Designing a minibinder for Arabidopsis zinc finger CCCH domain-containing protein 13

The target is zinc finger CCCH domain-containing protein 13 from Arabidopsis thaliana.

Target sequence: MSEEKFPERPGEPECSYYLRTGNCYLKQNCKYHHPKNITPSEPQCTLNDKGLPLRPGQAICPHYSRFGICRSGPTCKFDHFT

Starting binder sequence: SMFMEALRILRELARNMPSPYMAIDIRNVRAQFRWMRDHITYKEMAYVLRELLRKIRRENPNLPRRVRRIIRRLRRLVRRLEN

Backbone model:
């Protein structure tokens, strides 16, 4: 519930990086508004050389870990570090 | 400028970082700086860079000498940004 929160500042200009990515490295120090429930246009997730997501802090995709392939593809919620 | 210097150091750090997850974090910090450009102050950049450096130290205890030299350059820049 009280996970990572970005400051809501109604009436202030919106944080453009947050609107683009869903993230802001300034966190609570950012002077811009961070509305809830946005749909980021360029979500902050990179793909490995096989087109699968790198998700630091998530468990390694079980099928990928064993077989080097992933059935869920780019939307998989697991990490694909080799 | 110190802004451009930060972007250059972050690019070099990401290219030489052995951890691909840490390299992604570094690139994303650089992307936010570049995206915000005139809408981020030096003090705000220093805060983000200090948090990034803390994460690097916590998650990567045995970095190669070349990478440690880049980190020292970044620490010096952070002190200048705070000035």
């Amino acid at each position: 519930m009280s996970e990572e929160k970005f400051p809501e500042r109604p009436g202030e200009p919106e944080c453009s990086y947050y609107l683009r990515t869903g993230n802001c490295y300034l966190k609570q120090n950012c002077k811009y508004h961070h509305p809830k429930n946005i749909t980021p246009s360029e979500p902050q997730c990179t793909l490995n050389d096989k087109g699968l997501p790198l998700r630091p802090g998530q468990a390694i995709c079980p099928h990928y870990s064993r077989f080097g392939i992933c059935r869920s593809g780019p939307t998989c919620k697991f990490d694909h570090f080799t | 400028s110190m802004f451009m210097e930060a972007l250059r150091i972050l690019r070099e750090l990401a290219r030489n970082m052995p951890s691909p997850y840490m390299a992604i974090d570094i690139r994303n910090v650089r992307a936010q700086f570049r995206w915000m450009r005139d809408h981020i102050t030096y003090k705000e950049m220093a805060y983000v860079l200090r948090e990034l450096l803390r994460k690097i130290r916590r998650e990567n205890p045995n970095l190669p000498r070349r990478v440690r030299r880049i980190i020292r350059r970044l620490r010096r820049l952070v002190r200048r940004l705070e000035n």

All structures and binding outcomes described here come from computation, and none is an experimental measurement.

Q: How does A31I/H39I/V48F compare with the starting binder, the initial reference?

A: It is predicted to diminish binding. In the reference, binder His39 rests on target Tyr32, and binder Val48 on target Tyr25 and Leu26. Phenylalanine may be too bulky there, but the new design cannot be placed reliably, so its contacts are unknown.

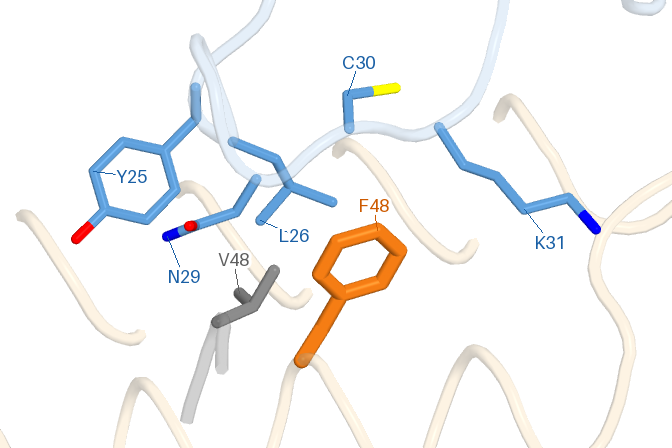
V48F near target Tyr25 and Leu26, with the old side chain gray, the new one orange and target residues blue. These views use one predicted model apiece and draw its polar contacts as dashes; the text counts only contacts that most of the models share.

Q: What does D25I/N28G do?

A: Predicted binding is about the same, so the reference stays. Binder Gly28 keeps the backbone hydrogen bond to target Tyr17 but gives up packing against target Tyr25 and Gln44. Binder Ile25 reaches target Pro56, which may compensate.

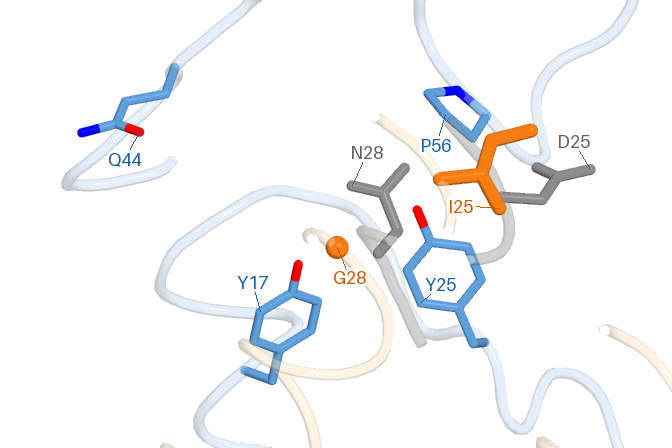
D25I/N28G with target Tyr17, Tyr25, Gln44 and Pro56.

Q: How does Y21H/D25E/W35E/H39R fare?

A: It is predicted to boost binding greatly and becomes the reference. Binder Glu35 keeps tryptophan's hydrogen bond to target Ser16, adds one to the target's Tyr17 backbone and pairs its negative charge with target Arg20. Binder Arg39 also bonds to Ser16, and binder Glu25 settles against target Tyr25. Together these gains may outweigh the contacts that binder residue 21 loses with target Pro56, Asp79 and Phe81.

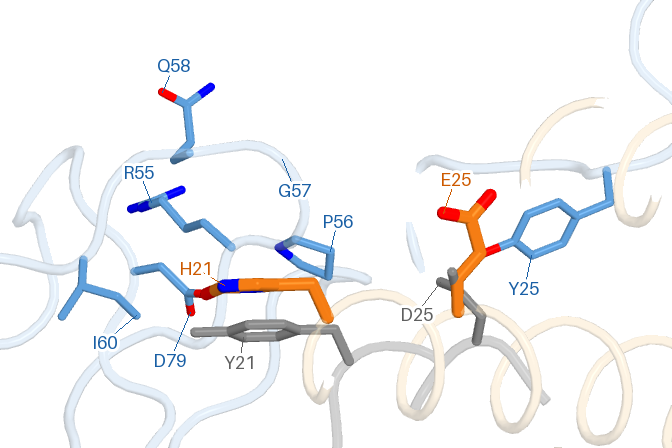
Y21H/D25E with target Tyr25, Pro56 and Asp79.

Q: What follows from E25I/N28G/R39E/V48A?

A: The calculation strongly disfavors it. Binder Gly28 and Ala48 offer less surface to target Tyr25, and binder Glu39 lacks arginine's hydrogen bond to target Ser16. Binder Gln32 also slips off Tyr25, so thinner packing around that ring is a plausible cause.

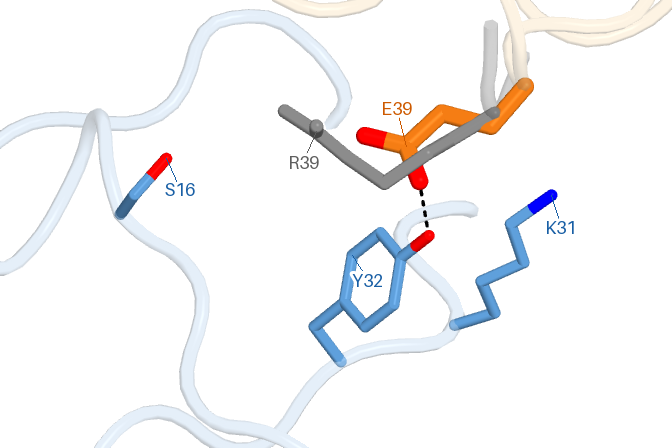
R39E beside target Ser16, Lys31 and Tyr32.

Q: What about N28D/Q32H/E35I/Y47F?

A: This design is inferior by the score. Binder Ile35 touches target Arg20 without the salt bridge, while binder His32 and Phe47 keep their predecessors' contacts. The binder also shifts, bringing its Arg27 near target Arg55, where the positive charges may repel.

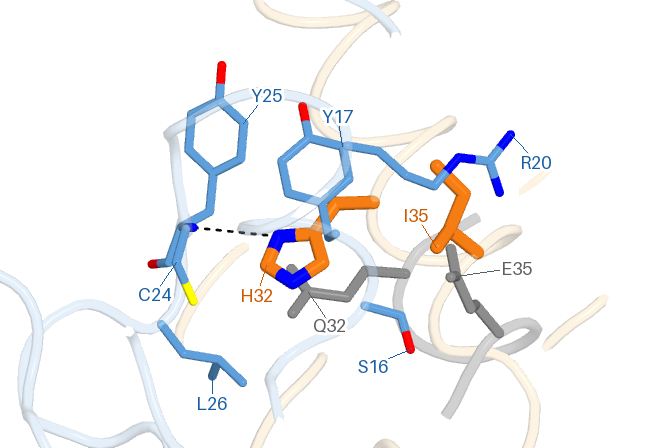
Q32H/E35I with target Ser16, Tyr17, Arg20 and Tyr25.

Q: How does E35W/R39H/I40L/N60V compare?

A: It is computed to be unfavorable. Binder Trp35 cannot form the salt bridge to target Arg20, and binder His39 loses hydrogen bonds to target Ser16 and Lys31, though it gains one to target Tyr32. These changes probably matter more than binder Leu40 and Val60, which make little or no contact.

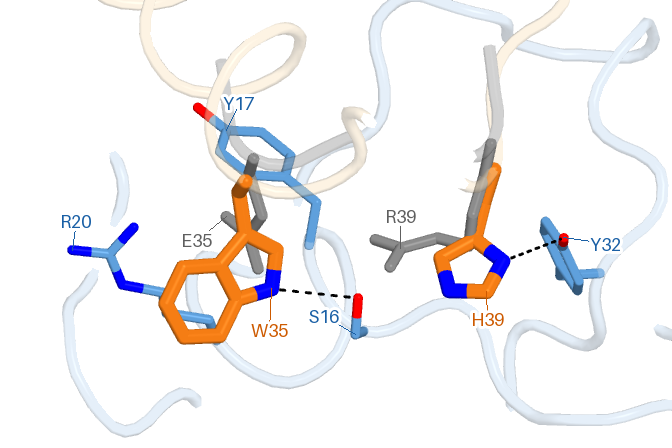
E35W/R39H with target Ser16, Tyr17, Arg20 and Tyr32.

Q: What is the effect of Q32I/E35Y?

A: The pair is predicted to diminish binding sharply, and no dependable complex emerges. Isoleucine cannot reproduce the hydrogen bond from binder Gln32 to the target's Tyr25 backbone, and tyrosine lacks the charge that binder Glu35 offers target Arg20. Either loss could contribute.

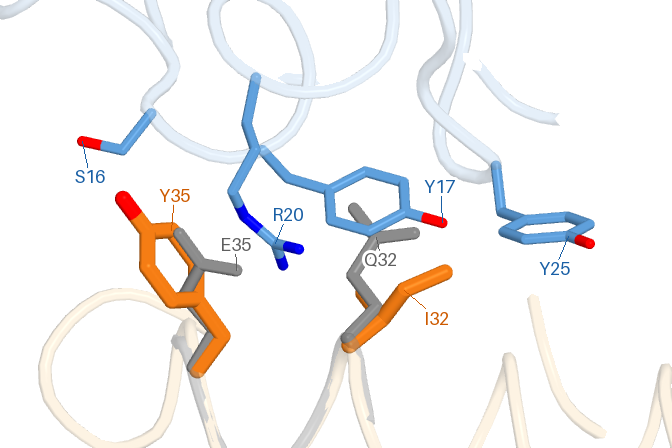
Q32I/E35Y near target Tyr17, Arg20 and Tyr25, with the old binder overlaid on the new pose.

Q: Where does P20W/H21Y/E35N stand?

A: It is disfavored by the calculation. Binder Trp20 gains contact with target Thr46 through Asp49, while binder Tyr21 finds no lasting partner. Binder Asn35 keeps glutamate's hydrogen bonds but no longer reaches target Arg20, which may cost more than the new packing returns.

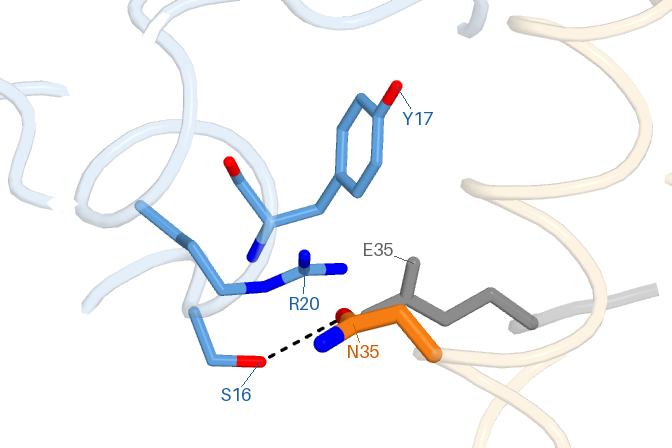
E35N beside target Ser16, Tyr17 and Arg20.

Q: What happens with F3Y/D38G/I40L?

A: This design is superior by the score and becomes the reference. Binder Leu40 only grazes target Leu26, and binder Tyr3 and Gly38 have no stable contact, so the effect may be indirect. Glycine could let the binder's loop settle differently: binder Arg39 gains a backbone hydrogen bond to target Tyr32, and binder Glu44 a salt bridge to target Lys31.

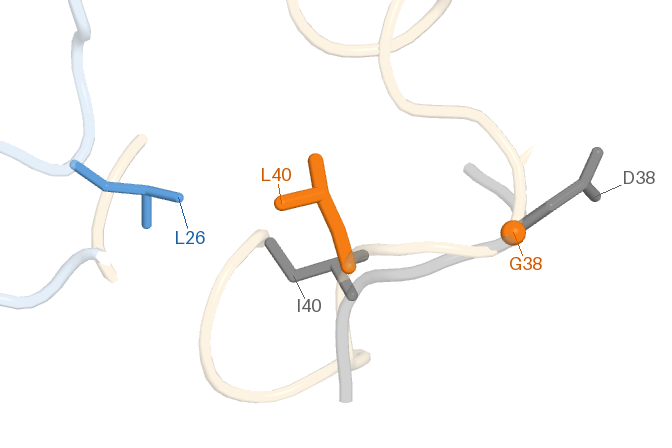
D38G/I40L with target Leu26.

Q: How does N28M/Y47V fare?

A: It is computed to be highly unfavorable. Binder Met28 keeps asparagine's contacts and adds target Pro56, but binder Val47 is too short to cover target Leu26 and Asn29 as tyrosine does. That lost packing is a likely cause, although neither substitution is tested alone.

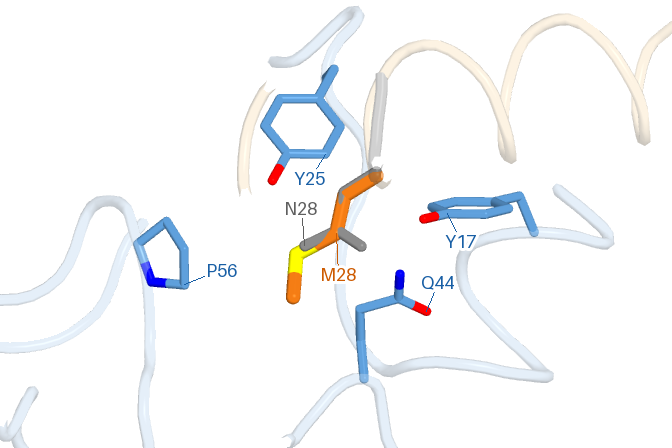
N28M near target Tyr25, Gln44 and Pro56, with the old binder overlaid on the new pose.

Q: What does H21Y/V29I/E35V do?

A: The design is about level by the score and is not kept. Binder Val35 trades the salt bridge with target Arg20 for packing, and binder Ile29 stays on target Tyr25. Binder Tyr21 hydrogen-bonds to the target backbone from Leu47 to Asp49, so gains and losses may cancel.

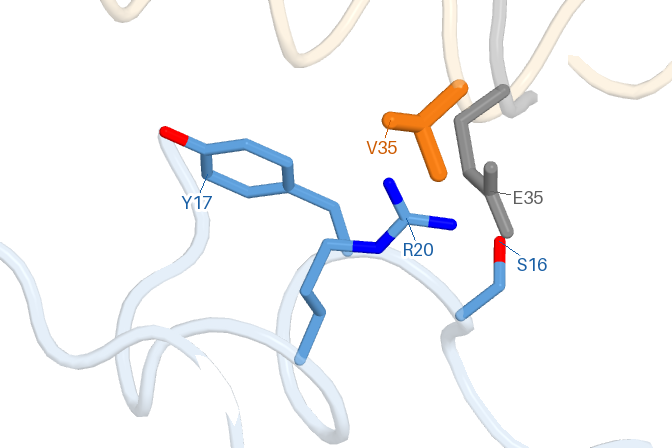
E35V beside target Ser16, Tyr17 and Arg20.

Q: What about E35I/Y42P?

A: It is slightly favored by the calculation and becomes the reference. Binder Ile35 lies against target Ser16, Tyr17 and Arg20, suggesting that compact nonpolar packing can replace the salt bridge. Binder residue 42 has no persistent target contact before or after, though proline could act through the binder's shape.

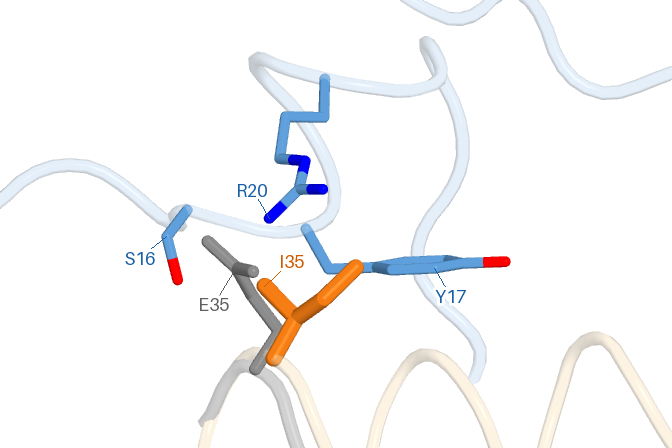
E35I beside target Ser16, Tyr17 and Arg20.

Q: How does E25R/R39L compare?

A: Predicted binding hardly moves, and the reference stays. Binder residue 25 touches target Tyr25 with either charge. Binder Leu39 loses the hydrogen bond to target Ser16 but keeps both packing and a backbone bond with target Tyr32, suggesting that arginine is replaceable.

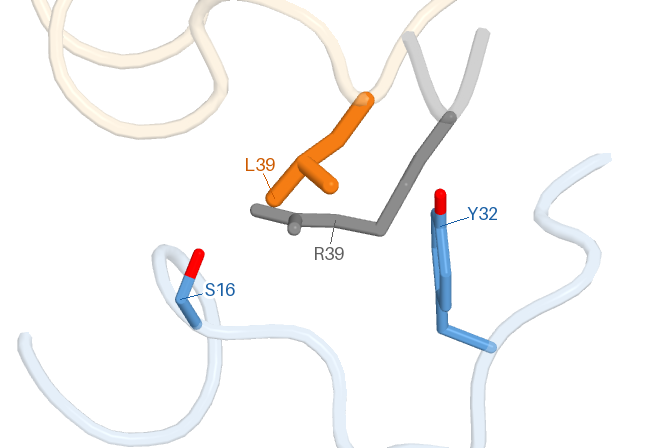
R39L with target Ser16 and Tyr32.

Q: What follows from V29I/R39Q?

A: The pair is computed to be roughly neutral and is not carried forward. Binder Ile29 meets target Tyr25 just as valine does. Binder Gln39 stays on target Tyr32, and its new backbone hydrogen bond to target Lys31 may offset the lost bond to target Ser16.

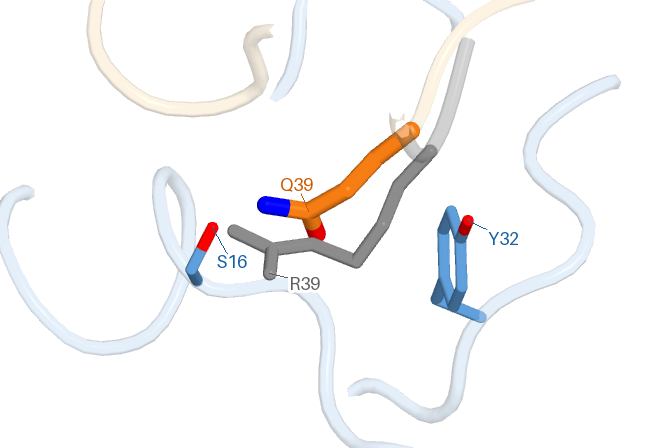
R39Q with target Ser16 and Tyr32.

Q: Where does Q32L/R39E/E44S/Y47F stand?

A: It is far inferior by the score, with no trustworthy placement on the target. The substitutions remove the binder groups that hydrogen-bond to target Tyr25, Ser16 and Asn29, along with the charge that pairs with target Lys31. Their combined loss may be too much, but the blame cannot be divided.

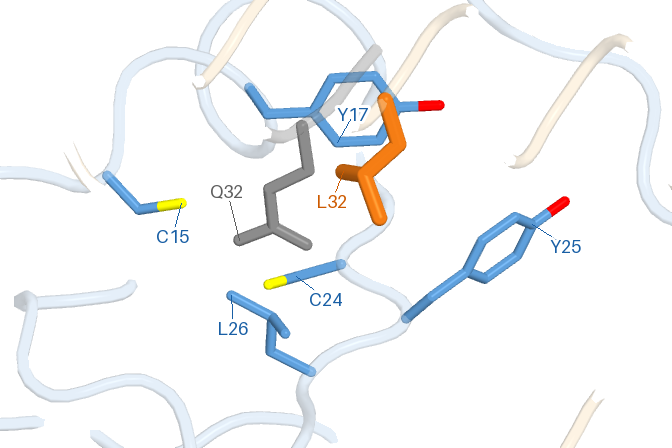
Q32L among target Tyr17, Cys24, Tyr25 and Leu26.

Q: What is the effect of N28Q/Q32M?

A: The calculation shows no real preference, so the reference holds. Binder Met32 loses the hydrogen bond to the target's Tyr25 backbone but fits against target Tyr17, Tyr25 and Leu26. The longer binder Gln28 adds hydrogen bonds to target Tyr25, Gln44 and Thr46, possibly making up the difference.

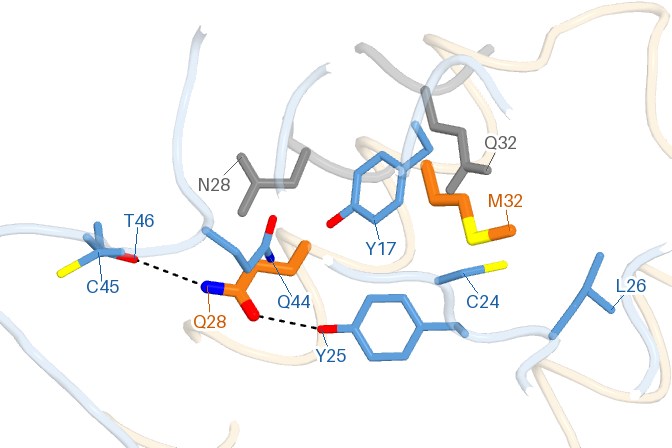
N28Q/Q32M with target Tyr17, Tyr25, Gln44 and Thr46.

Q: What happens with Y3F/H21Y/I35W/R39H?

A: Binding is predicted to diminish greatly. Binder Trp35 gains a hydrogen bond to target Ser16, but binder His39 loses arginine's bond there and only brushes target Tyr32. Binder Asn28 also loses its backbone bond to target Tyr17, and binder Met36 leaves target Cys15. The bulky tryptophan may keep the helix from seating closely.

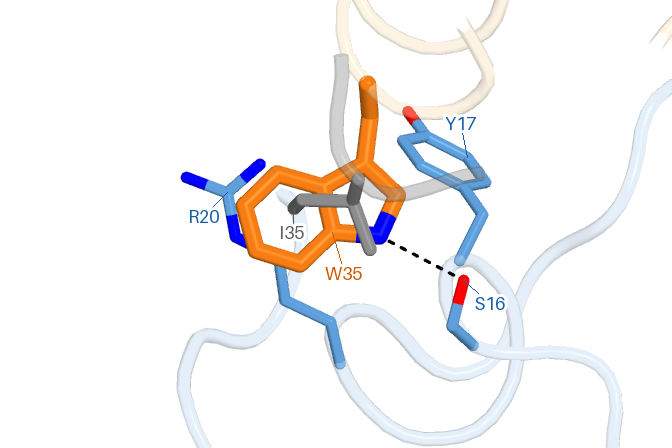
I35W beside target Ser16, Tyr17 and Arg20.

Q: How does H21Y/Q32H/R39Q fare?

A: It is disfavored by the calculation. Binder His32 retains glutamine's contacts, while binder Tyr21 exchanges target Leu47 for Pro56, Asp79 and Phe81. Binder Gln39 lacks the bond to target Ser16, and packing on target Gln44 and Asn29 is lost. The contacts point to no single cause, since H21Y and R39Q each appear in a neutral design.

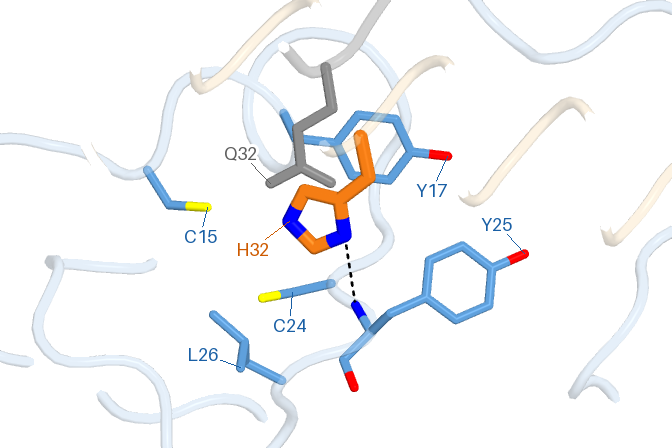
Q32H among target Tyr17, Cys24, Tyr25 and Leu26.

Q: What does H21Y/R39H/N60V do?

A: It is computed to be unfavorable. Binder residues 21 and 24 move from target Leu47 toward Leu54, and binder Asn28 leaves target Gln44. Binder His39 holds target Tyr32 but not Ser16, while binder Val60 stays out of the interface. The rearranged packing, the histidine or both may be responsible.

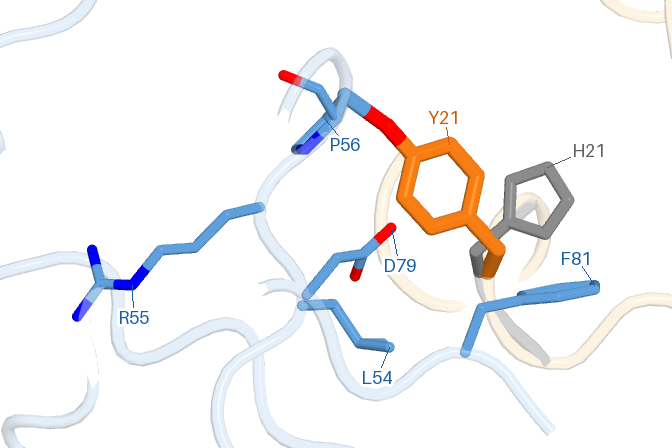
H21Y near target Leu54, Pro56 and Phe81, with the old binder overlaid on the new pose.

The best design overall carries F3Y/Y21H/D25E/W35I/D38G/H39R/I40L/Y42P. It is far superior to the starting binder by the score, and its interface is predicted with moderate confidence.

Final binder sequence: SMYMEALRILRELARNMPSPHMAIEIRNVRAQFRIMRGRLTPKEMAYVLRELLRKIRRENPNLPRRVRRIIRRLRRLVRRLEN

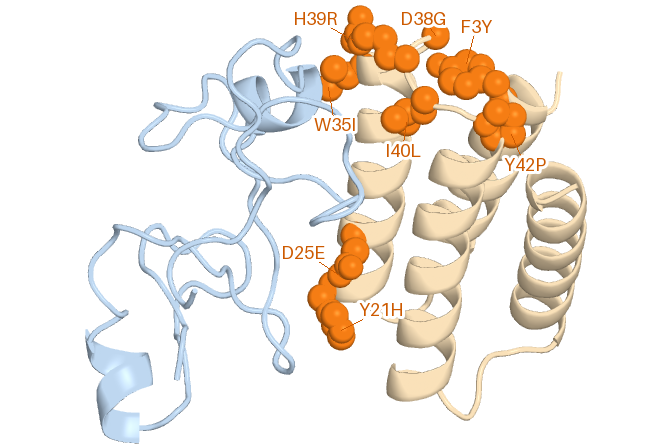
The final complex, with the target pale blue, the binder pale orange and side chains that differ from the start as orange spheres.

The predictions favor a binder that surrounds target Tyr17, Tyr25 and Leu26 with its second and third helices. At the center, they favor amide side chains at binder positions 28 and 32, with Gln32 bonding to the target backbone, although Met32 is tolerated alongside Gln28. Valine or isoleucine at binder position 29, together with binder Met36, Tyr47 and Val48, supplies the surrounding packing.

Facing target Ser16 and Arg20, binder position 35 does best in the calculations with isoleucine, glutamate or valine. Binder position 39 suits arginine, with leucine or glutamine also able to hold target Tyr32. Binder Gly38 and Leu40 are favored in combination with Tyr3, and an acidic binder residue 44 complements target Lys31.

The predictions disfavor binders with a large aromatic at 35, histidine or glutamate at 39, histidine or a branched nonpolar residue at 32, or a replacement for Tyr47 or Val48. Because every design combines substitutions, these are trends across designs rather than isolated effects.